# Substitutions in a minibinder against a Bdellovibrio protein

The binder covers a stretch of β-strands, with adjoining loops and part of a helix, on an endonuclease/exonuclease/phosphatase domain-containing protein from Bdellovibrio. All structures and binding effects described here are computed, not measured.

Target sequence: MIKGLILALSLSVSSYAFAEEIQKEIPADKDVHTQFGQCQHEFLPSNFDLFVWNIKKAEAKDRWARDFEYFVPKNDLILIQEGMIDSYVPNVILRQKNFCWDFATSFLEKDGDQTGVMNGSYARPSMVHFLRSPGREPVIKTPKMVLVSEYAIANSPFTLWVANIHGLNFVANKHNREQIEQVAAFLKKHEGPLIFAGDFNSWNGERLAYLDEILGKLKMKKLPFANDNRRFKLDHIYVRGLEATSTTLHNDIETSDHKPLSASFRLK

Starting binder, 82 residues: MKEKDFKKYDDSKELKKFLKYLKKWEKKGYNKIVKIFIKTLKIKYDLETTGKYTLVYPDSFERIKKRFDRFFKKEEKKKKKK

Modelled complex:
Amino acid sequence: MIKGLILALSLSVSSYAFAEEIQKEIPADKDVHTQFGQCQHEFLPSNFDLFVWNIKKAEAKDRWARDFEYFVPKNDLILIQEGMIDSYVPNVILRQKNFCWDFATSFLEKDGDQTGVMNGSYARPSMVHFLRSPGREPVIKTPKMVLVSEYAIANSPFTLWVANIHGLNFVANKHNREQIEQVAAFLKKHEGPLIFAGDFNSWNGERLAYLDEILGKLKMKKLPFANDNRRFKLDHIYVRGLEATSTTLHNDIETSDHKPLSASFRLK
Amino acid sequence: MKEKDFKKYDDSKELKKFLKYLKKWEKKGYNKIVKIFIKTLKIKYDLETTGKYTLVYPDSFERIKKRFDRFFKKEEKKKKKK
Repeated sequence: MIKGLILALSLSVSSYAFAEEIQKEIPADKDVHTQFGQCQHEFLPSNFDLFVWNIKKAEAKDRWARDFEYFVPKNDLILIQEGMIDSYVPNVILRQKNFCWDFATSFLEKDGDQTGVMNGSYARPSMVHFLRSPGREPVIKTPKMVLVSEYAIANSPFTLWVANIHGLNFVANKHNREQIEQVAAFLKKHEGPLIFAGDFNSWNGERLAYLDEILGKLKMKKLPFANDNRRFKLDHIYVRGLEATSTTLHNDIETSDHKPLSASFRLK
Repeated sequence: MKEKDFKKYDDSKELKKFLKYLKKWEKKGYNKIVKIFIKTLKIKYDLETTGKYTLVYPDSFERIKKRFDRFFKKEEKKKKKK
């Protein structure tokens, strides 16, 4: 008992010092959003293309940049997870002419580099809204992030809401579920077309099941992808009020540990 | 929909004109579509007034009206073809 108490106290002190050493800064709400670039269009076309990719902080550098620069101009909407505001990624981003980008910072590294989720488009968003996860990753206590953008659609009274998620990973399933429920409750406010896409960190069957259940209640459907050989199906696209005319899982891309997803839509 | 729902916008004359415009289309049987759009606008303005979002490119009521004019006039032509 006495030895156990001393060890517990020693572990508590070490855990406190360790947590302080590795703890990341979480930005205040006013500091979460950063905008890059300029887009000239007020509306999405009624036929538009989406690209979704967790880029693993662009660790593949120029190999990643070549893939990114190939895909971005072929699409109208770009959803990125594990994006970076550092000395490198913004320069690649800004080479993409006629895109505007909205970045929601999850946390800062000790050197001030930022990581988070990013929405890019040819059309100006009329609203962006972030949702910081209720839960935190263990040890480092970092949140995950969701960024919702609103777009006007040509010749429609409805707007499109697009939610870009980076889901909680190393947590009990209930904490990942809680994050999905938070976003679903927000999206439920909108009765127009919806896209909810990104890295859901749905690495087990329970997560896949409640994701389908929760978003099914919003009348959202998961898009299918042919030739899906992914070991873990973490990245998904759920839609409502849109007809998907094509979907592609880009199995040939190796510059992230995630394969990009793309889809083409028509407003129904 | 009430003027207080949009207090942050200090142009009550334009707001009243826009609400009257929407009422016109409600009377023509588009109540459900108008209700959905107003709900979306209220959500945006509530989020903005509580500091919970960034409004990147705010629409003017005139720009919104132009979008609605095109849509509703197209829908009215469909009714007349019956």

The binder meets this surface through helix 2, helix 3 and the loop between them. Each design is made from the current lead and compared with it, beginning with the starting binder.

## 1. D5I, Y53L and Y57E

Together, D5I, Y53L and Y57E are likely detrimental to binding relative to the starting binder. Y57 in helix 3 originally rests against target R124 and P125, loop residue Y53 grazes target V128 and H129, and loop residue D5 makes no lasting contact. The variant cannot be placed reliably on the target, so the cause is unresolved and the starting binder remains the lead.

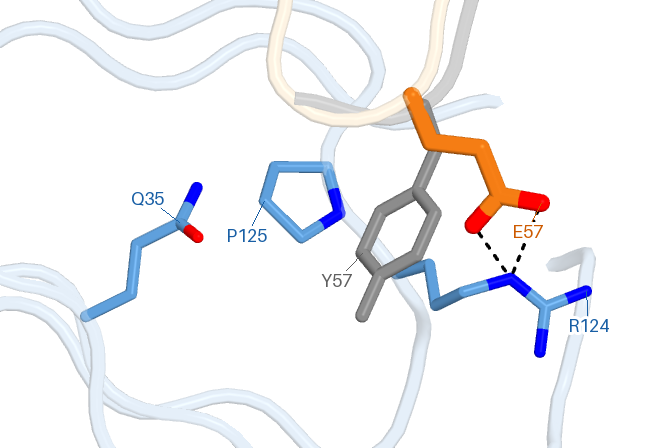
Y57E beside target Q35, R124 and P125, with the old side chain in gray, the new one in orange and target residues in blue. The close-ups each come from a single predicted structure, whose polar contacts are dashed; only those that persist from model to model count as bonds in the text.

## 2. F37V, V56D and Y57L

F37V, V56D and Y57L are predicted to strengthen binding greatly, and all three are carried forward. In helix 2, F37 only brushes target P157, whereas V37 packs against target F158. Loop position 56 gives up its contact with target V128, and position 57 leaves target R124 and P125.

Elsewhere, binder T40 gains packing against target W161 and a hydrogen bond to H190, and binder K52 reaches target D29. Binder I43 loses target W161, while binder R63 and R67 lose their bonds to target E42 and S156, respectively. The smaller valine may let helix 2 settle differently, but no single substitution can be credited.

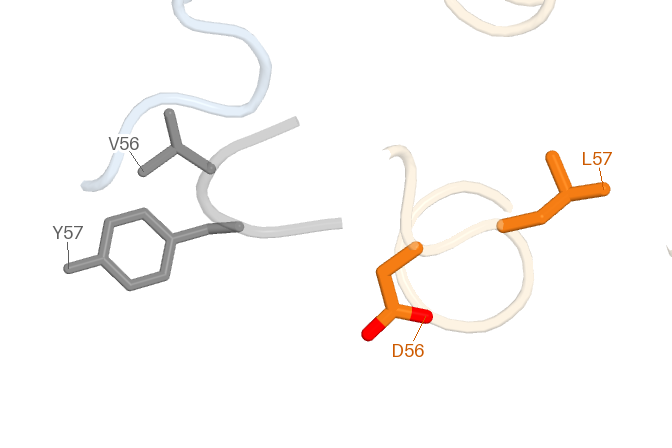
Y57L and V56D, with the old binder laid onto the new pose and no target residue near enough to draw.

## 3. K44P, L47F and F68Y

Computationally, the binder carrying K44P, L47F and F68Y binds far less favorably than the current lead. In the lead's helix 2, K44 forms a salt bridge with target E150 and contacts S126 and M127, while L47 lies against target H129 and F186. F68 in helix 3 covers target P157. No dependable binding mode remains. Proline removes the charge and tends to break helices, making it a plausible cause, though the two bulkier side chains may contribute.

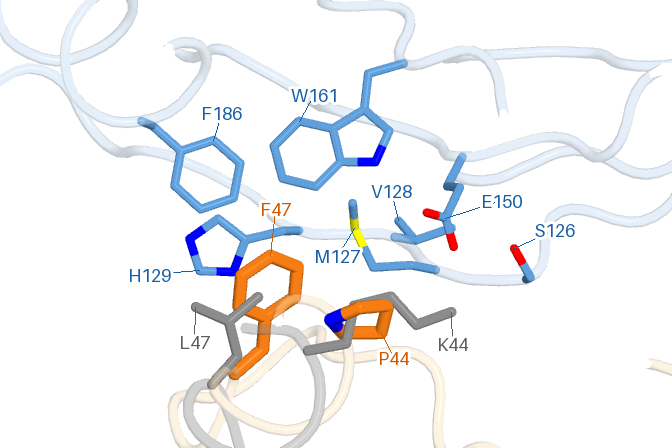
L47F and K44P near target M127, H129, E150 and F186.

## 4. I33F

The binder bearing I33F is predicted to underperform the current lead by a wide margin. I33 in helix 2 fits against target P157 and F158, and the variant has no well-defined position on the target. The substitution keeps the site hydrophobic, which suggests that the ring's size or shape is the problem.

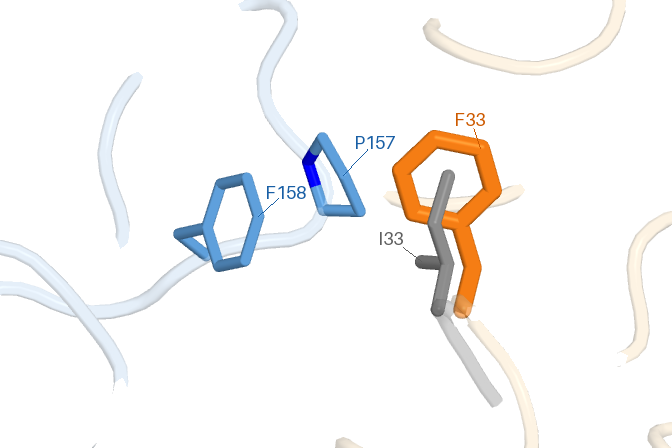
I33F beside target P157 and F158.

## 5. V37Y, Y53G and R67Y

V37Y, Y53G and R67Y are likely highly detrimental relative to the current lead. In the lead, V37 touches target F158, and Y53 packs against target M127 and hydrogen-bonds to the S126 backbone. R67 in helix 3 lies along target F43, A152, P157 and T159, bonding to the P157 backbone. The new complex is too uncertain to interpret. Added bulk at 37, a lost ring at 53 or the missing arginine could each be responsible.

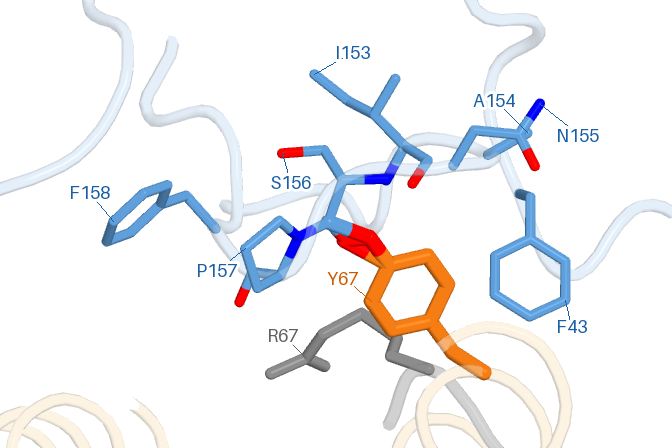
R67Y with target F43 and residues I153 to F158.

## 6. I33T, L47Y and F68I

I33T, L47Y and F68I are predicted to weaken binding sharply. All three alter hydrophobic contacts: binder I33 and F68 both meet target P157, and binder L47 meets target H129 and F186. No convincing arrangement replaces them. New hydroxyl groups and changed shapes may suit these patches poorly, but their effects cannot be separated.

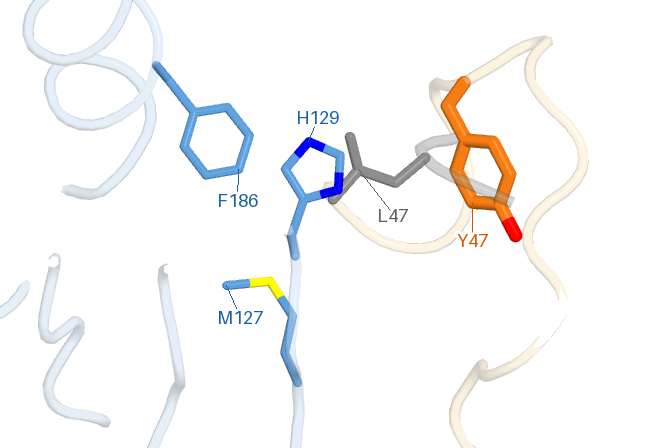
L47Y near target M127, H129 and F186, with the variant laid onto the earlier design's pose.

## 7. L47T

In the model, the binder carrying L47T binds much less favorably than the current lead. Leucine reaches from helix 2 to the rings of target H129 and F186, whereas the variant has no reliable placement. Threonine is shorter, more polar and less suited to a helix, so it probably cannot maintain this packing.

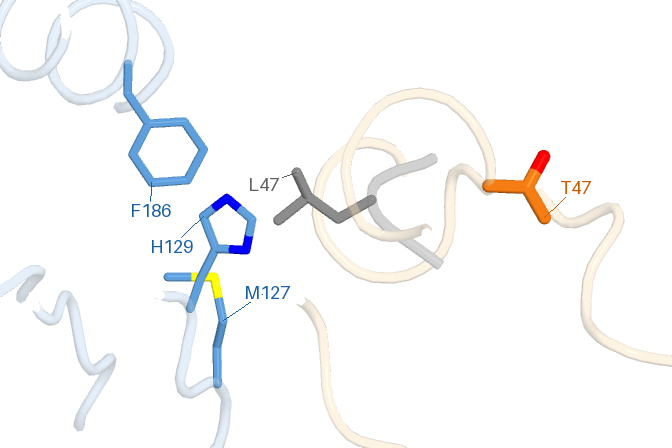
L47T overlaid on the earlier design's pose, near target M127, H129 and F186.

## 8. R63A

The binder bearing R63A is expected to fall far short of the current lead. R63 in helix 3 packs against target R124 and S126 and hydrogen-bonds to the R124 backbone, despite the closeness of two positive charges. Alanine removes that repulsion, yet leaves the binding mode undefined. The packing and hydrogen bond apparently outweigh the electrostatic cost.

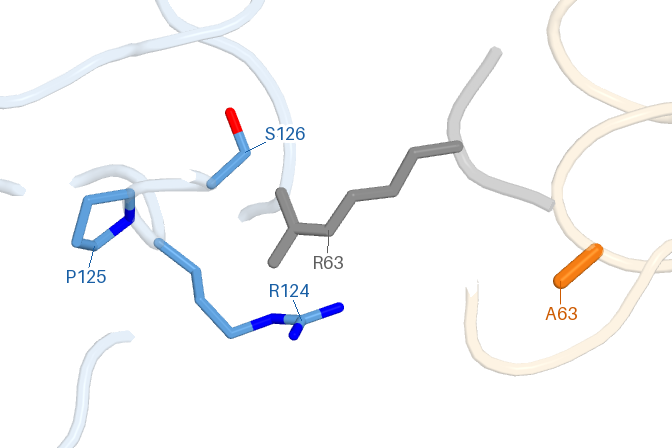
R63A overlaid on the earlier design's pose, beside target R124, P125 and S126.

## 9. K39D, K52F and D59Q

K39D, K52F and D59Q are likely to be very damaging to binding. The current lead has salt bridges from K39 in helix 2 to target E191 and from D59 in helix 3 to target R124. Its loop residue K52 contacts target D29, H129 and F130, bonding to the F130 backbone. The variant gives no trustworthy complex. Both charge pairs are presumably lost, and D39 may repel target E191, but no substitution is tested alone.

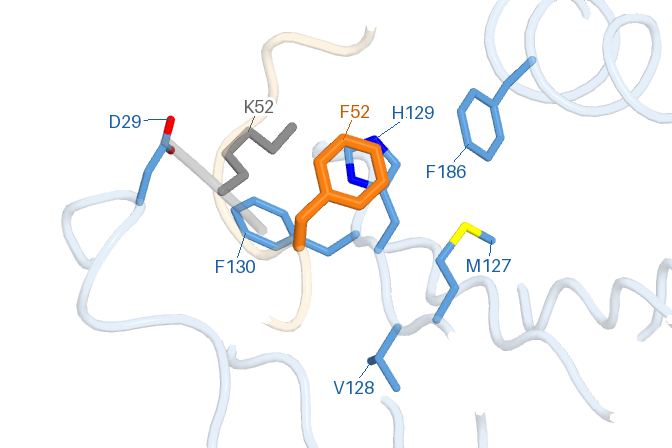
K52F overlaid on the earlier design's pose, near target D29, H129 and F130.

## 10. F71L

F71L is predicted to weaken binding substantially. F71 in helix 3 lies across target loop residues N155, S156 and P157, and with leucine the binder's position becomes uncertain. A broad, flat ring may cover this loop in a way that a smaller branched side chain cannot.

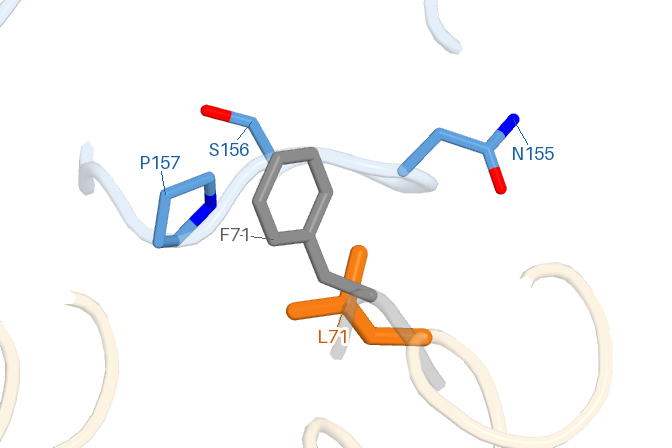
F71L beside target N155, S156 and P157.

## 11. R67Y

Computationally, the binder carrying R67Y alone binds far less favorably than the current lead. Arginine's packing around target F43 and its bond to the P157 backbone give way to no clear interface. A rigid ring probably cannot follow the path of the long, flexible arginine. This substitution could account for the result of design 5, although it does not clear the other two made there.

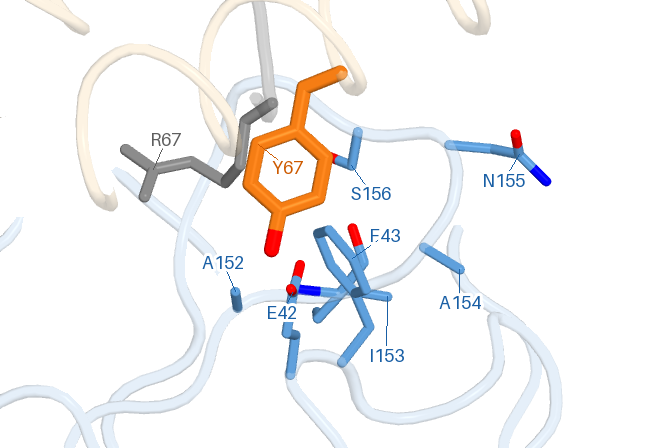
R67Y with target E42, F43 and residues A152 to S156.

## 12. Y53F

The binder bearing Y53F is predicted to outperform the current lead, and becomes the new lead. This loop position keeps its packing against target M127 and loses its hydrogen bond to the S126 backbone. The hydroxyl may cost more to withdraw from water than the bond returns, but the contacts alone do not explain the gain.

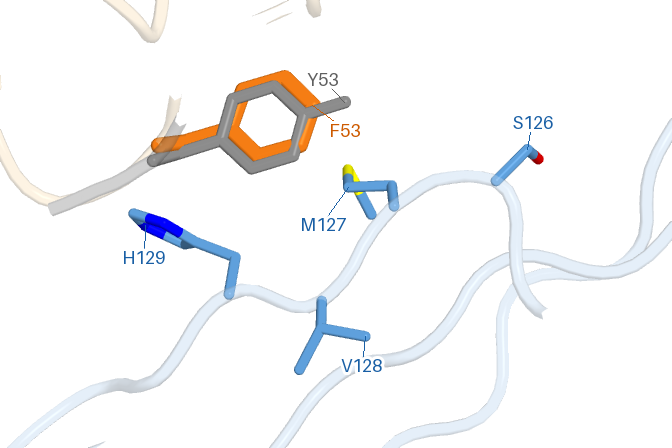
Y53F beside target S126, M127, V128 and H129.

## 13. F6Y

F6Y is likely strongly detrimental relative to the current lead, which now includes F53. F6 sits in a loop near the binder's N-terminus and has no persistent target contact, yet the variant cannot be positioned with confidence. The interface offers no explanation, although an effect on the binder's own fold is possible.

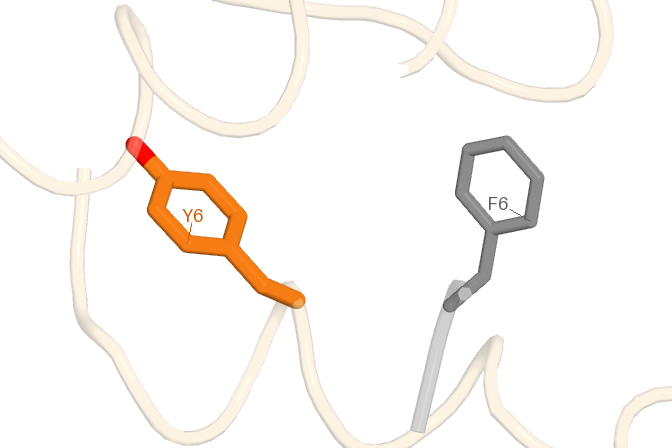
F6Y overlaid on the earlier design's pose, with no target residue near enough to draw.

## 14. R67H

R67H is predicted to weaken binding greatly. Histidine retains contact with target F43 and A152, exchanges packing against T159 for P157, and bonds to the backbone of I153 and S156 instead of P157. Other contacts appear, including a salt bridge from binder R63 to target E42. However, binder V37 and T40 lose their packing against target F158 and W161, and binder K52 loses its bond to target F130. The shorter side chain may shift the binder at the expense of these distant contacts.

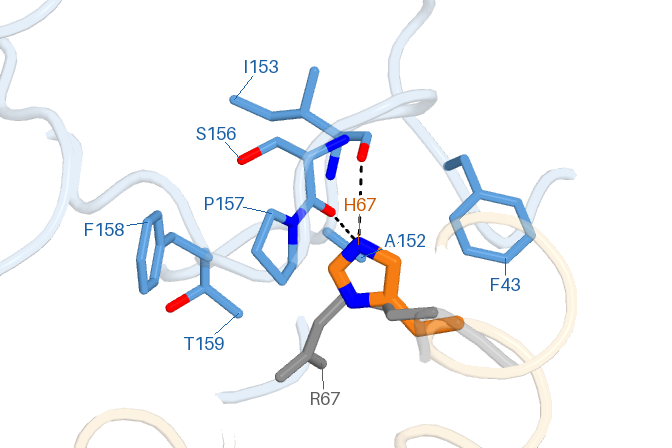
R67H among target F43, A152, I153, S156, P157 and T159.

## 15. I43L, F53L and R67H

In the model, the binder carrying I43L, F53L and R67H binds much less favorably than the current lead. Position 43 in helix 2 keeps target K189 and adds W161, while position 53 keeps target M127 and adds H129. H67 makes the same backbone bonds as in design 14. Binder V37 again leaves target F158, binder K52 trades its bond with target F130 for one with H129, and binder F68 leaves target P157. R67H may be enough to explain the decline, so the effect of the leucines is unknown.

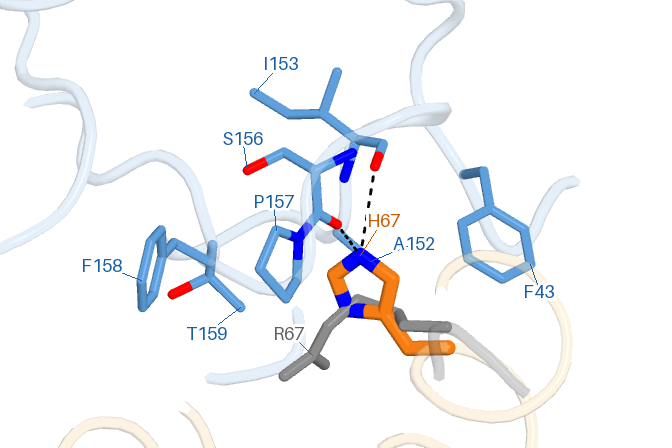
R67H near target F43, A152, I153 and residues S156 to T159.

## The final design and the target's preferences

Design 12 is the best overall. It carries F37V, Y53F, V56D and Y57L, has a confidently modelled interface, and is predicted to bind far better than the starting binder.

Final sequence: MKEKDFKKYDDSKELKKFLKYLKKWEKKGYNKIVKIVIKTLKIKYDLETTGKFTLDLPDSFERIKKRFDRFFKKEEKKKKKK

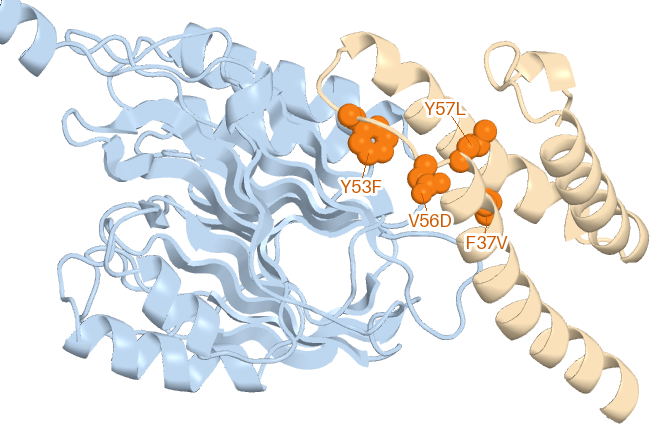
The final complex, with the target in pale blue, the binder in pale orange and side chains that differ from the start as orange spheres.

The predictions favor closely fitted hydrophobic cover for target P157 and F158, with aliphatic side chains at binder positions 33 and 37 and phenylalanines at 68 and 71. They also favor leucine at 47 against target H129 and F186, and phenylalanine over tyrosine at 53 against target M127. Single substitutions support the choices at 33, 47, 53 and 71, whereas 37 and 68 are varied only in combination.

Among polar contacts, the clearest predicted preference is for arginine at binder positions 63 and 67, where it combines packing with hydrogen bonding to the target backbone. The final model also pairs binder K39, K44, D59 and K66 with target E191, E150, R124 and E42, respectively, and bonds binder T40 and K52 to target H190 and F130, though none of these is tested alone.

The predictions argue against phenylalanine at binder position 33, threonine at 47, alanine at 63, tyrosine or histidine at 67, leucine at 71 and, away from the interface, tyrosine at 6. Less directly, they discourage proline within helix 2 and the removal of complementary charges.